# Editing a minibinder against a DUF2218 protein

The target is a DUF2218 domain-containing protein from Xanthobacteraceae.

Target sequence: MLQARAVFPTSSGSRYLQQLCKHWSHKFTVEFTPETGRIALGNDRVCRLEATPEHLVMVAEAPDAEALEHLEGVIVRHVQRFAFRENLDAVSWSAPQRN

Starting binder: GIEVERLAPNRARVRARLDDGTEIEAVVEAGPIVRVTVRVRRGDRVTEETHTYEIDLPDEEVALLVPTDAPDYQVLARVKNGRVVAINIEYDPQ

In silico complex, binder last:
């Protein structure tokens, strides 16, 4: 299982977290609070979210590097839809780490 | 293709016909509570579901992603000040 982490500086992290978790709860198993979220996307793919007043932390977990990179793209694409007035282009993912 | 019809400043409809003949229609009605009704027709089967979204900051533009019963298709709506700014049906597989 591989994991990667990205930090999006934003004062709206809790809003984006809740919007994403609510949207994905129609399709996936999701647990969340205003500050934390976990989405199980199937095929051993997991998205974890943590919101503070200053950041939204995004964590992707996947069984291999190809699945991990794909999931990273899915997460950023969805967050960007909610954060359409902010720029996520500068947000970078950590190198994959074995879990 | 995708066809968009603006019914009123606060109300819009989007329709799409997929290659397999599936039809997706969504109607967005903006306000303090945004209502999005999605209808999917697959042959003789029709499903309809209404989704609601409370708007905390009405003077800011808000993006809403709305699920559909058509796999991998969702509705994107953007609203501001009780008005529908944009509506679309998009393919977004996970």
């Amino acid at each position: 299982m591989l994991q990667a982490r990205a930090v999006f500086p934003t004062s709206s992290g809790s809003r984006y977290l809740q919007q994403l978790c609510k949207h994905w709860s129609h399709k996936f198993t999701v647990e969340f609070t205003p500050e934390t979220g976990r989405i199980a996307l199937g095929n051993d793919r997991v998205c974890r979210l943590e919101a503070t007043p200053e950041h939204l932390v995004m964590v992707a977990e996947a069984p291999d590097a190809e699945a991990l990179e794909h999931l990273e793209g899915v997460i950023v694409r969805h967050v960007q839809r909610f954060a359409f007035r902010e720029n996520l282009d500068a947000v970078s993912w950590s190198a994959p780490q074995r879990n | 293709g995708i066809e968009v019809e603006r019914l009123a400043p606060n109300r819009a409809r989007v329709r799409a016909r997929l290659d397999d003949g599936t039809e997706i229609e969504a109607v967005v009605e903006a306000g303090p509570i945004v209502r999005v009704t999605v209808r999917v027709r697959r042959g003789d089967r029709v499903t309809e579901e209404t989704h609601t979204y409370e708007i905390d900051l009405p003077d800011e533009e808000v993006a809403l992603l709305v699920p559909t019963d058509a796999p991998d298709y969702q509705v994107l709506a953007r609203v501001k000040n009780g008005r529908v700014v944009a509506i679309n049906i998009e393919y977004d597989p996970q």

All structures and binding effects described here come from computer prediction, not from laboratory measurement.

1. What happens on changing the binder's isoleucine 33 to leucine? Ile33 sits on strand 4 and has no consistent contact with the target. Prediction: Computed binding is about the same, and the starting design remains the baseline. Leu33 makes no consistent contact either, so the interface probably hardly notices the swap.

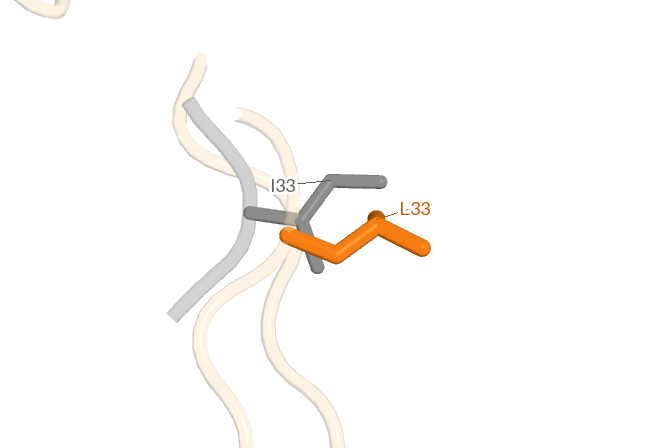
Isoleucine 33 to leucine, with no target residue near enough to draw; close-ups show old side chains in gray, new ones in orange and target residues in blue. The close-ups each come from a single predicted structure, whose polar contacts are dashed; only those that persist from model to model count as bonds in the text.

2. How does tyrosine 53 to glutamate fare? On strand 5, Tyr53 rests against the target's Lys22. Prediction: The candidate underperforms in silico and is dropped. Glu53 cannot be placed with confidence, so any explanation is tentative, but lysine's long hydrocarbon stem may favor a ring to lie against over an opposite charge.

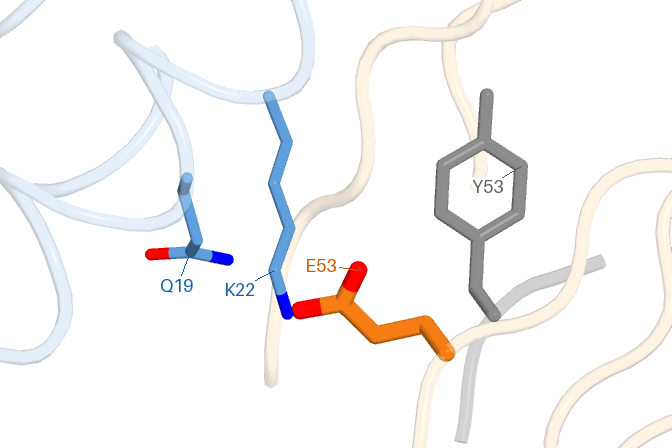
Tyrosine 53 to glutamate, with target Gln19 and Lys22.

3. What about threonine 52 to tyrosine, next door? Thr52 hydrogen-bonds through its backbone to the target's Lys22. Prediction: The ranking is essentially unchanged, and the baseline stays. The placement of Tyr52 is uncertain, leaving its contacts unknown.

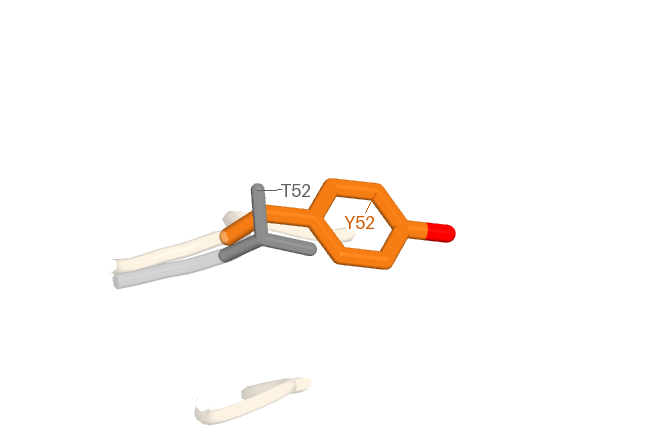
Threonine 52 to tyrosine, with no target residue in drawing range.

4. And threonine 52 to leucine? This puts a hydrocarbon side chain on the residue whose backbone bonds to target Lys22. Prediction: Computed binding again holds level, so threonine stays. Leu52 has no lasting contact with the target, which suggests that neither this side chain nor that bond matters much.

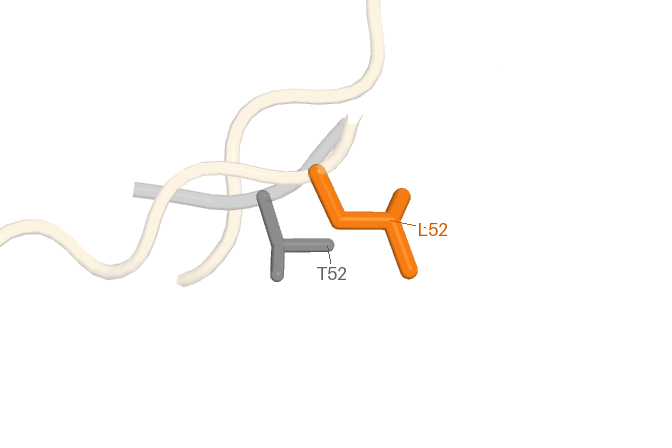
Threonine 52 to leucine, with no target residue in drawing range.

5. What does glutamine 94 to isoleucine do? Gln94, at the binder's C-terminus, touches the target's Phe28 and makes a backbone hydrogen bond to its Arg45. Prediction: This candidate strongly outperforms in silico and becomes the baseline. Ile94 gives up the hydrogen bond but nestles against both Trp24 and Phe28 of the target. A branched hydrocarbon likely suits this aromatic patch better than a polar amide does.

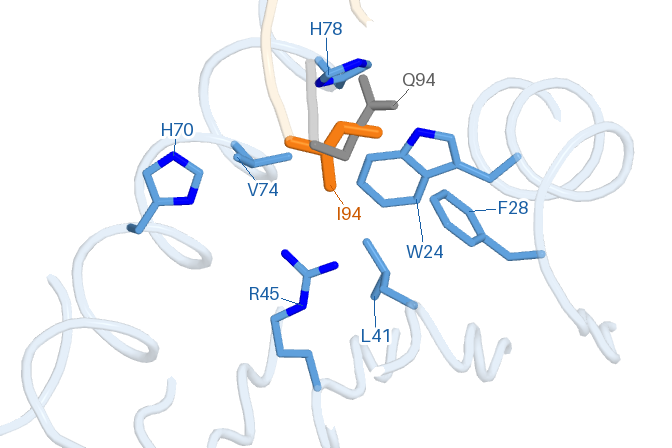
Glutamine 94 to isoleucine, with target residues including Trp24, Phe28, Val74 and His78.

6. How does glutamate 61 to leucine compare? From a loop, Glu61 leans on the target's Phe84 and forms a salt bridge with its Arg85. Prediction: Computed binding goes down, and the edit is discarded. Leu61 finds no stable contact, and the binder shifts. Its Glu60 takes over both partners, but its Ala63 and Leu65 lose backbone hydrogen bonds to target Gln19 and His23. That disruption may account for the decline.

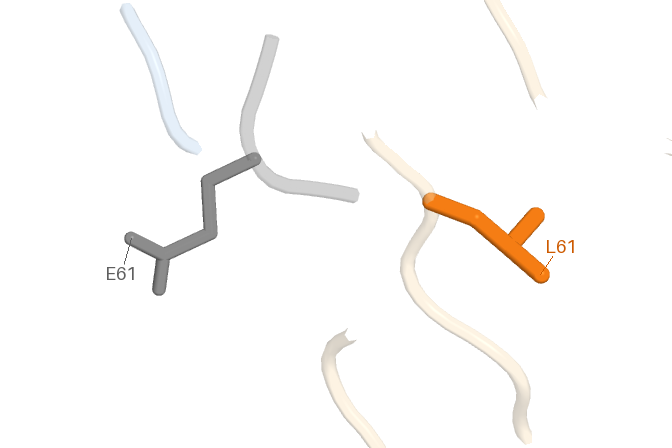
Glutamate 61 to leucine, with the old binder overlaid on the new pose and no target residue in drawing range.

7. What comes of glutamine 74 to tyrosine? In the baseline, Gln74 on strand 7 touches the target's His23 and hydrogen-bonds to both it and His78. Prediction: The edit is computed to be unfavorable and is left behind. Tyr74 lies against target His23 and Lys27 but makes neither hydrogen bond, and the binder's Leu65 loses its backbone bond to His23. A new salt bridge from binder Asp72 to target Lys27 apparently cannot make up for this.

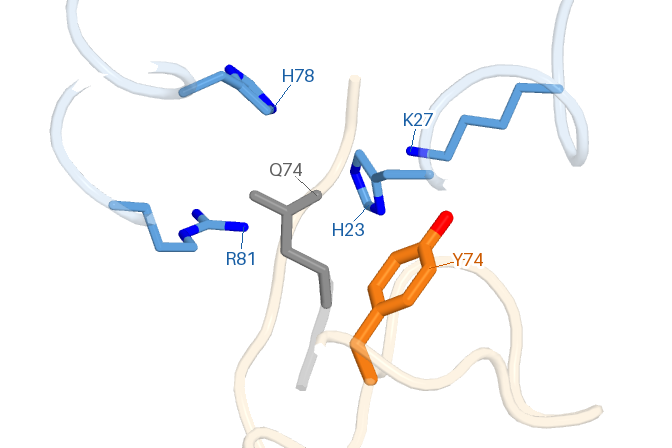
Glutamine 74 to tyrosine, with target His23, Lys27, His78 and Arg81.

8. What is the effect of leucine 76 to tyrosine? Leu76, also on strand 7, has no regular contact with the target. Prediction: The candidate ranks better and takes over as the baseline. Tyr76 lies against the target's Arg81 and hydrogen-bonds to its backbone, plausibly because a ring tipped with a hydroxyl can do both jobs. Elsewhere, the binder gains backbone bonds to target Lys22 and Lys27, while its Asp92 loses a salt bridge to Arg81 and its Gln74 a bond to His78.

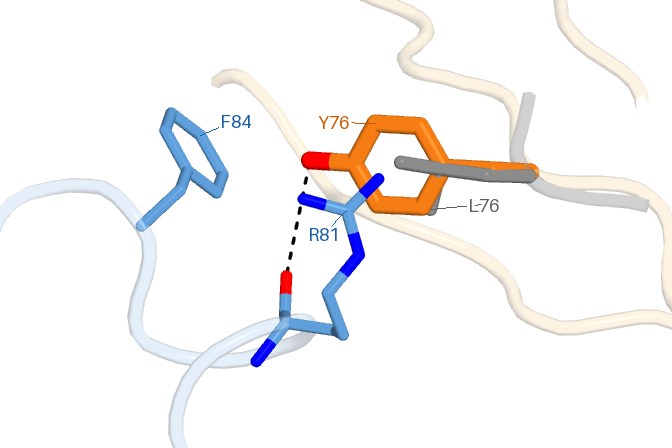
Leucine 76 to tyrosine, with target Arg81 and Phe84.

9. Where does valine 62 to alanine lead? Val62, on strand 6, only grazes the target's Gln19 and Phe84. Prediction: Computed binding falls, so valine stays. Ala62 brushes Phe84 alone, and the binder's Arg78 loses contact with that ring, although its Ile94 picks up target Leu41. Valine may help by supporting the strand, a shape it favors more than alanine does.

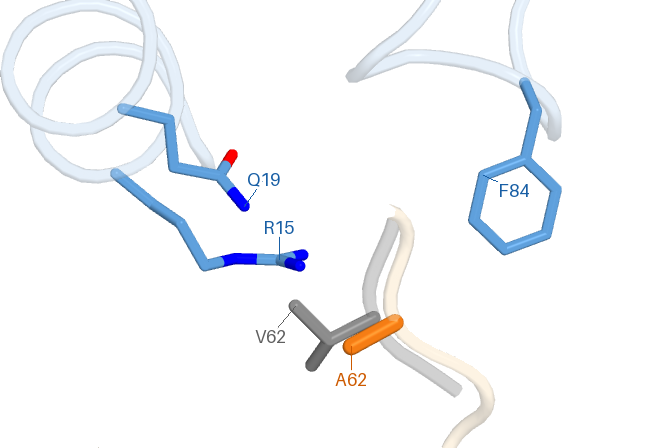
Valine 62 to alanine, with target Arg15, Gln19 and Phe84.

10. How does histidine 51 to tyrosine turn out? In the current baseline, His51 on strand 5 makes only glancing contact with the target's His26. Prediction: The edit is computed to be favorable and joins the baseline. Tyr51 settles against His26, and the binder's Ile94 gains contact with target His78. The larger ring probably spans a gap that histidine only just reaches across.

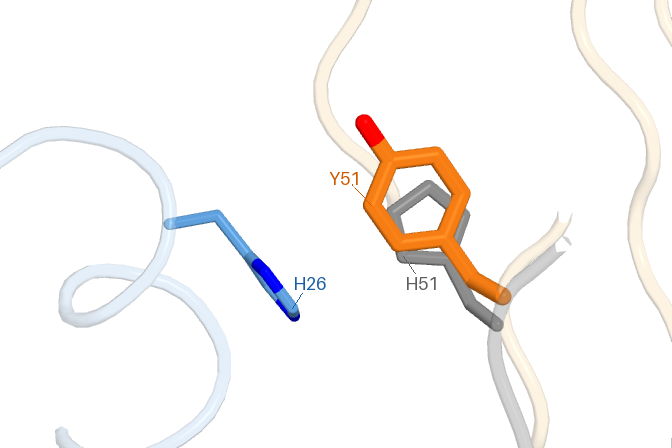
Histidine 51 to tyrosine, with target His26.

11. What follows from leucine 65 to tryptophan? Leu65, on strand 6, sits among the target's His23, His78, Arg81 and Phe82, and its backbone hydrogen-bonds to His23. Prediction: The candidate ranks far worse and is set aside. Trp65 touches the same residues, but the backbone bond disappears. So do the contacts of binder Tyr51, Gln74 and Pro93 with target His26, His23 and Arg77, respectively. The bulky ring seems to wedge the surfaces apart.

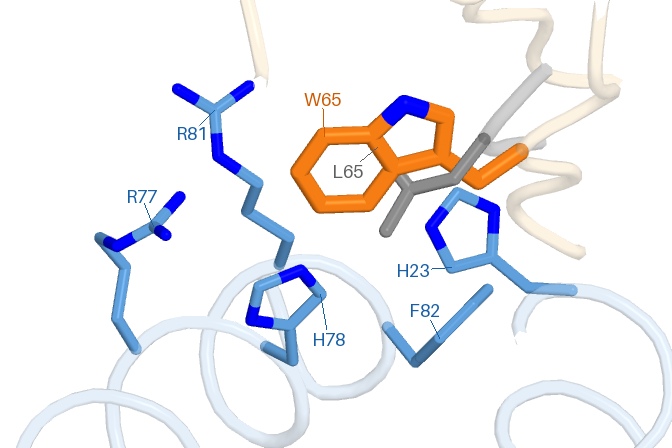
Leucine 65 to tryptophan, with target His23, Arg77, His78, Arg81 and Phe82.

12. What about alanine 63 to lysine, on the same strand? Ala63 tucks against the target's Phe82 and Phe84, with a backbone hydrogen bond to its Gln19. Prediction: Computed binding drops sharply, and alanine is retained. No reliable placement emerges for Lys63, so it is only a guess that the site lacks room for its long side chain.

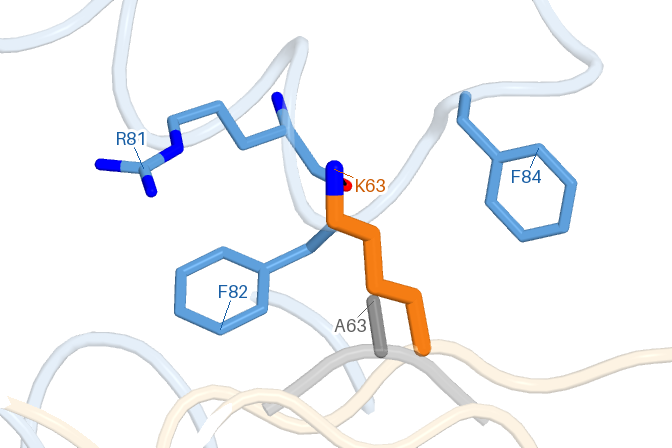
Alanine 63 to lysine, with target Arg81, Phe82 and Phe84.

13. How does tyrosine 76 to glutamate perform? Tyr76 contacts the target's Arg81 and hydrogen-bonds to its backbone. Prediction: It underperforms by a wide margin in silico, leaving the baseline intact. Glu76 forms a salt bridge with Arg81, but the packing and the bond to the backbone are gone, as is binder Ile94's contact with target His78. Charge pairing appears to be a poor substitute for tyrosine's fit.

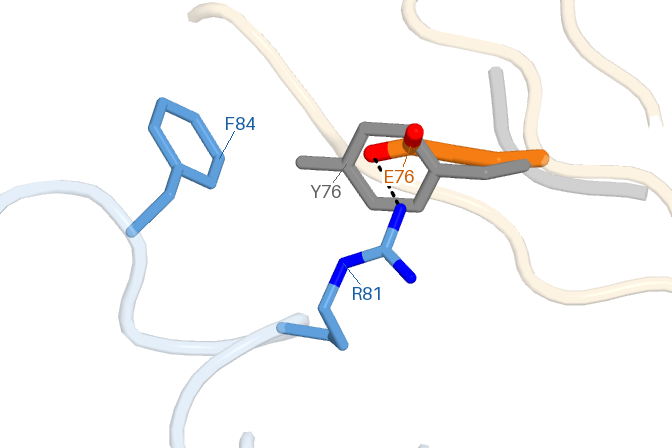
Tyrosine 76 to glutamate, with target Arg81 and Phe84.

14. What does glutamate 61 to glutamine change? The edit removes the charge from the residue that touches target Phe84 and pairs with Arg85. Prediction: The candidate ranks about level, and glutamate stays. Gln61 keeps the Phe84 contact without the salt bridge. Taken with the leucine result, this suggests that a polar side chain of this shape matters more than its charge.

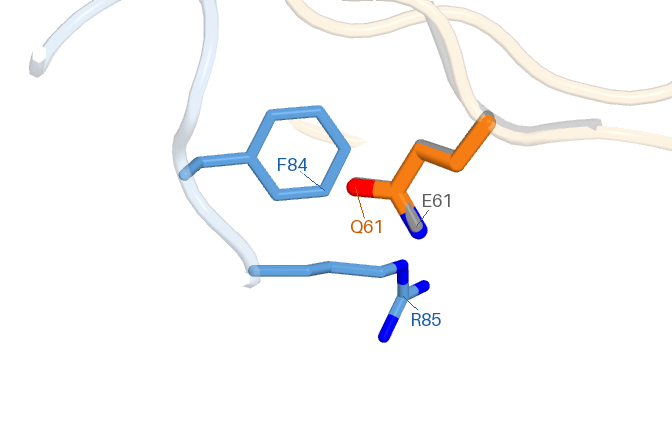
Glutamate 61 to glutamine, with target Phe84 and Arg85.

15. What results from alanine 63 to histidine? A ring replaces the methyl group beside target Phe82 and Phe84, on the residue whose backbone bonds to Gln19. Prediction: The edit is computed to be highly unfavorable and is not kept. His63 retains only the Phe84 contact, and the binder's Tyr53 and Glu61 lose their partners, despite some new contacts elsewhere. As with lysine, crowding is the likely cause.

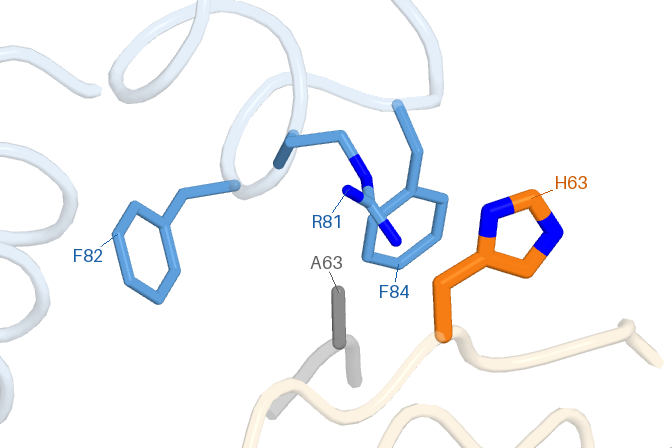
Alanine 63 to histidine, with target Arg81, Phe82 and Phe84.

16. How does tyrosine 76 to arginine fare? A positive side chain replaces the one that lies against target Arg81 and bonds to its backbone. Prediction: Computed binding goes down steeply, so tyrosine remains. Arg76 still touches Arg81 but lacks the hydrogen bond. Binder Asp92 regains its salt bridge to Arg81, while Ile94 loses target His78. Since either charge ranks far worse, tyrosine's ring and hydroxyl are probably what count.

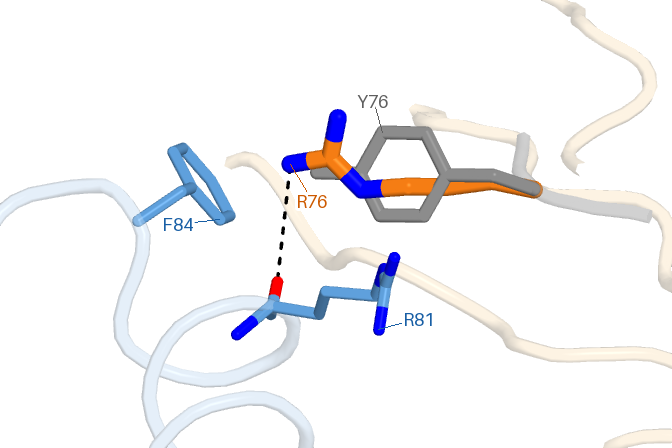
Tyrosine 76 to arginine, with target Arg81 and Phe84.

The best design carries glutamine 94 to isoleucine, leucine 76 to tyrosine and histidine 51 to tyrosine. It ranks far better than the start, with a confidently predicted interface.

Final binder: GIEVERLAPNRARVRARLDDGTEIEAVVEAGPIVRVTVRVRRGDRVTEETYTYEIDLPDEEVALLVPTDAPDYQVYARVKNGRVVAINIEYDPI

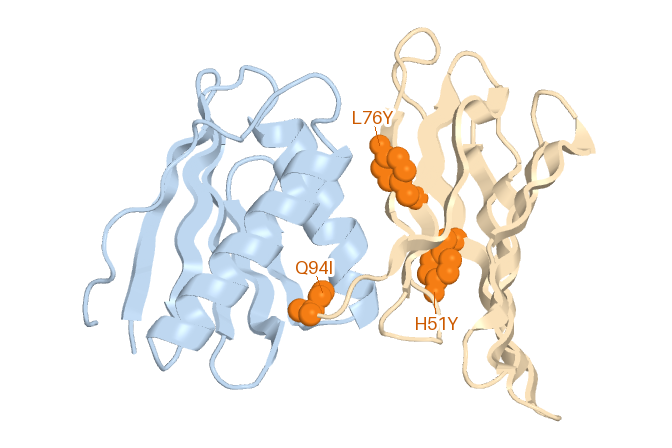
The final complex, with the target in pale blue, the binder in pale orange and the side chains that differ from the start as orange spheres.

So what does this target want? The predictions favor a close-fitting binder strand 6, with a tiny Ala63 against target Phe82 and Phe84 and a medium-sized Leu65 among target His23, His78, Arg81 and Phe82. Their backbones bond to target Gln19 and His23, and valine is preferred to alanine at neighboring position 62.

Around that core, they favor a branched hydrophobic residue at binder position 94 for the target's Trp24 and Phe28, and tyrosines at 51, 53 and 76 for its His26, Lys22 and Arg81. Binder position 74 does better with a hydrogen-bonding glutamine than with tyrosine, and 61 accepts glutamate or glutamine. Positions 33 and 52 tolerate the swaps tried.

The predictions argue against extra bulk at 63 or 65, leucine at 61, and trading tyrosine 53 or 76 for a charged residue, even when the target offers an opposite charge nearby.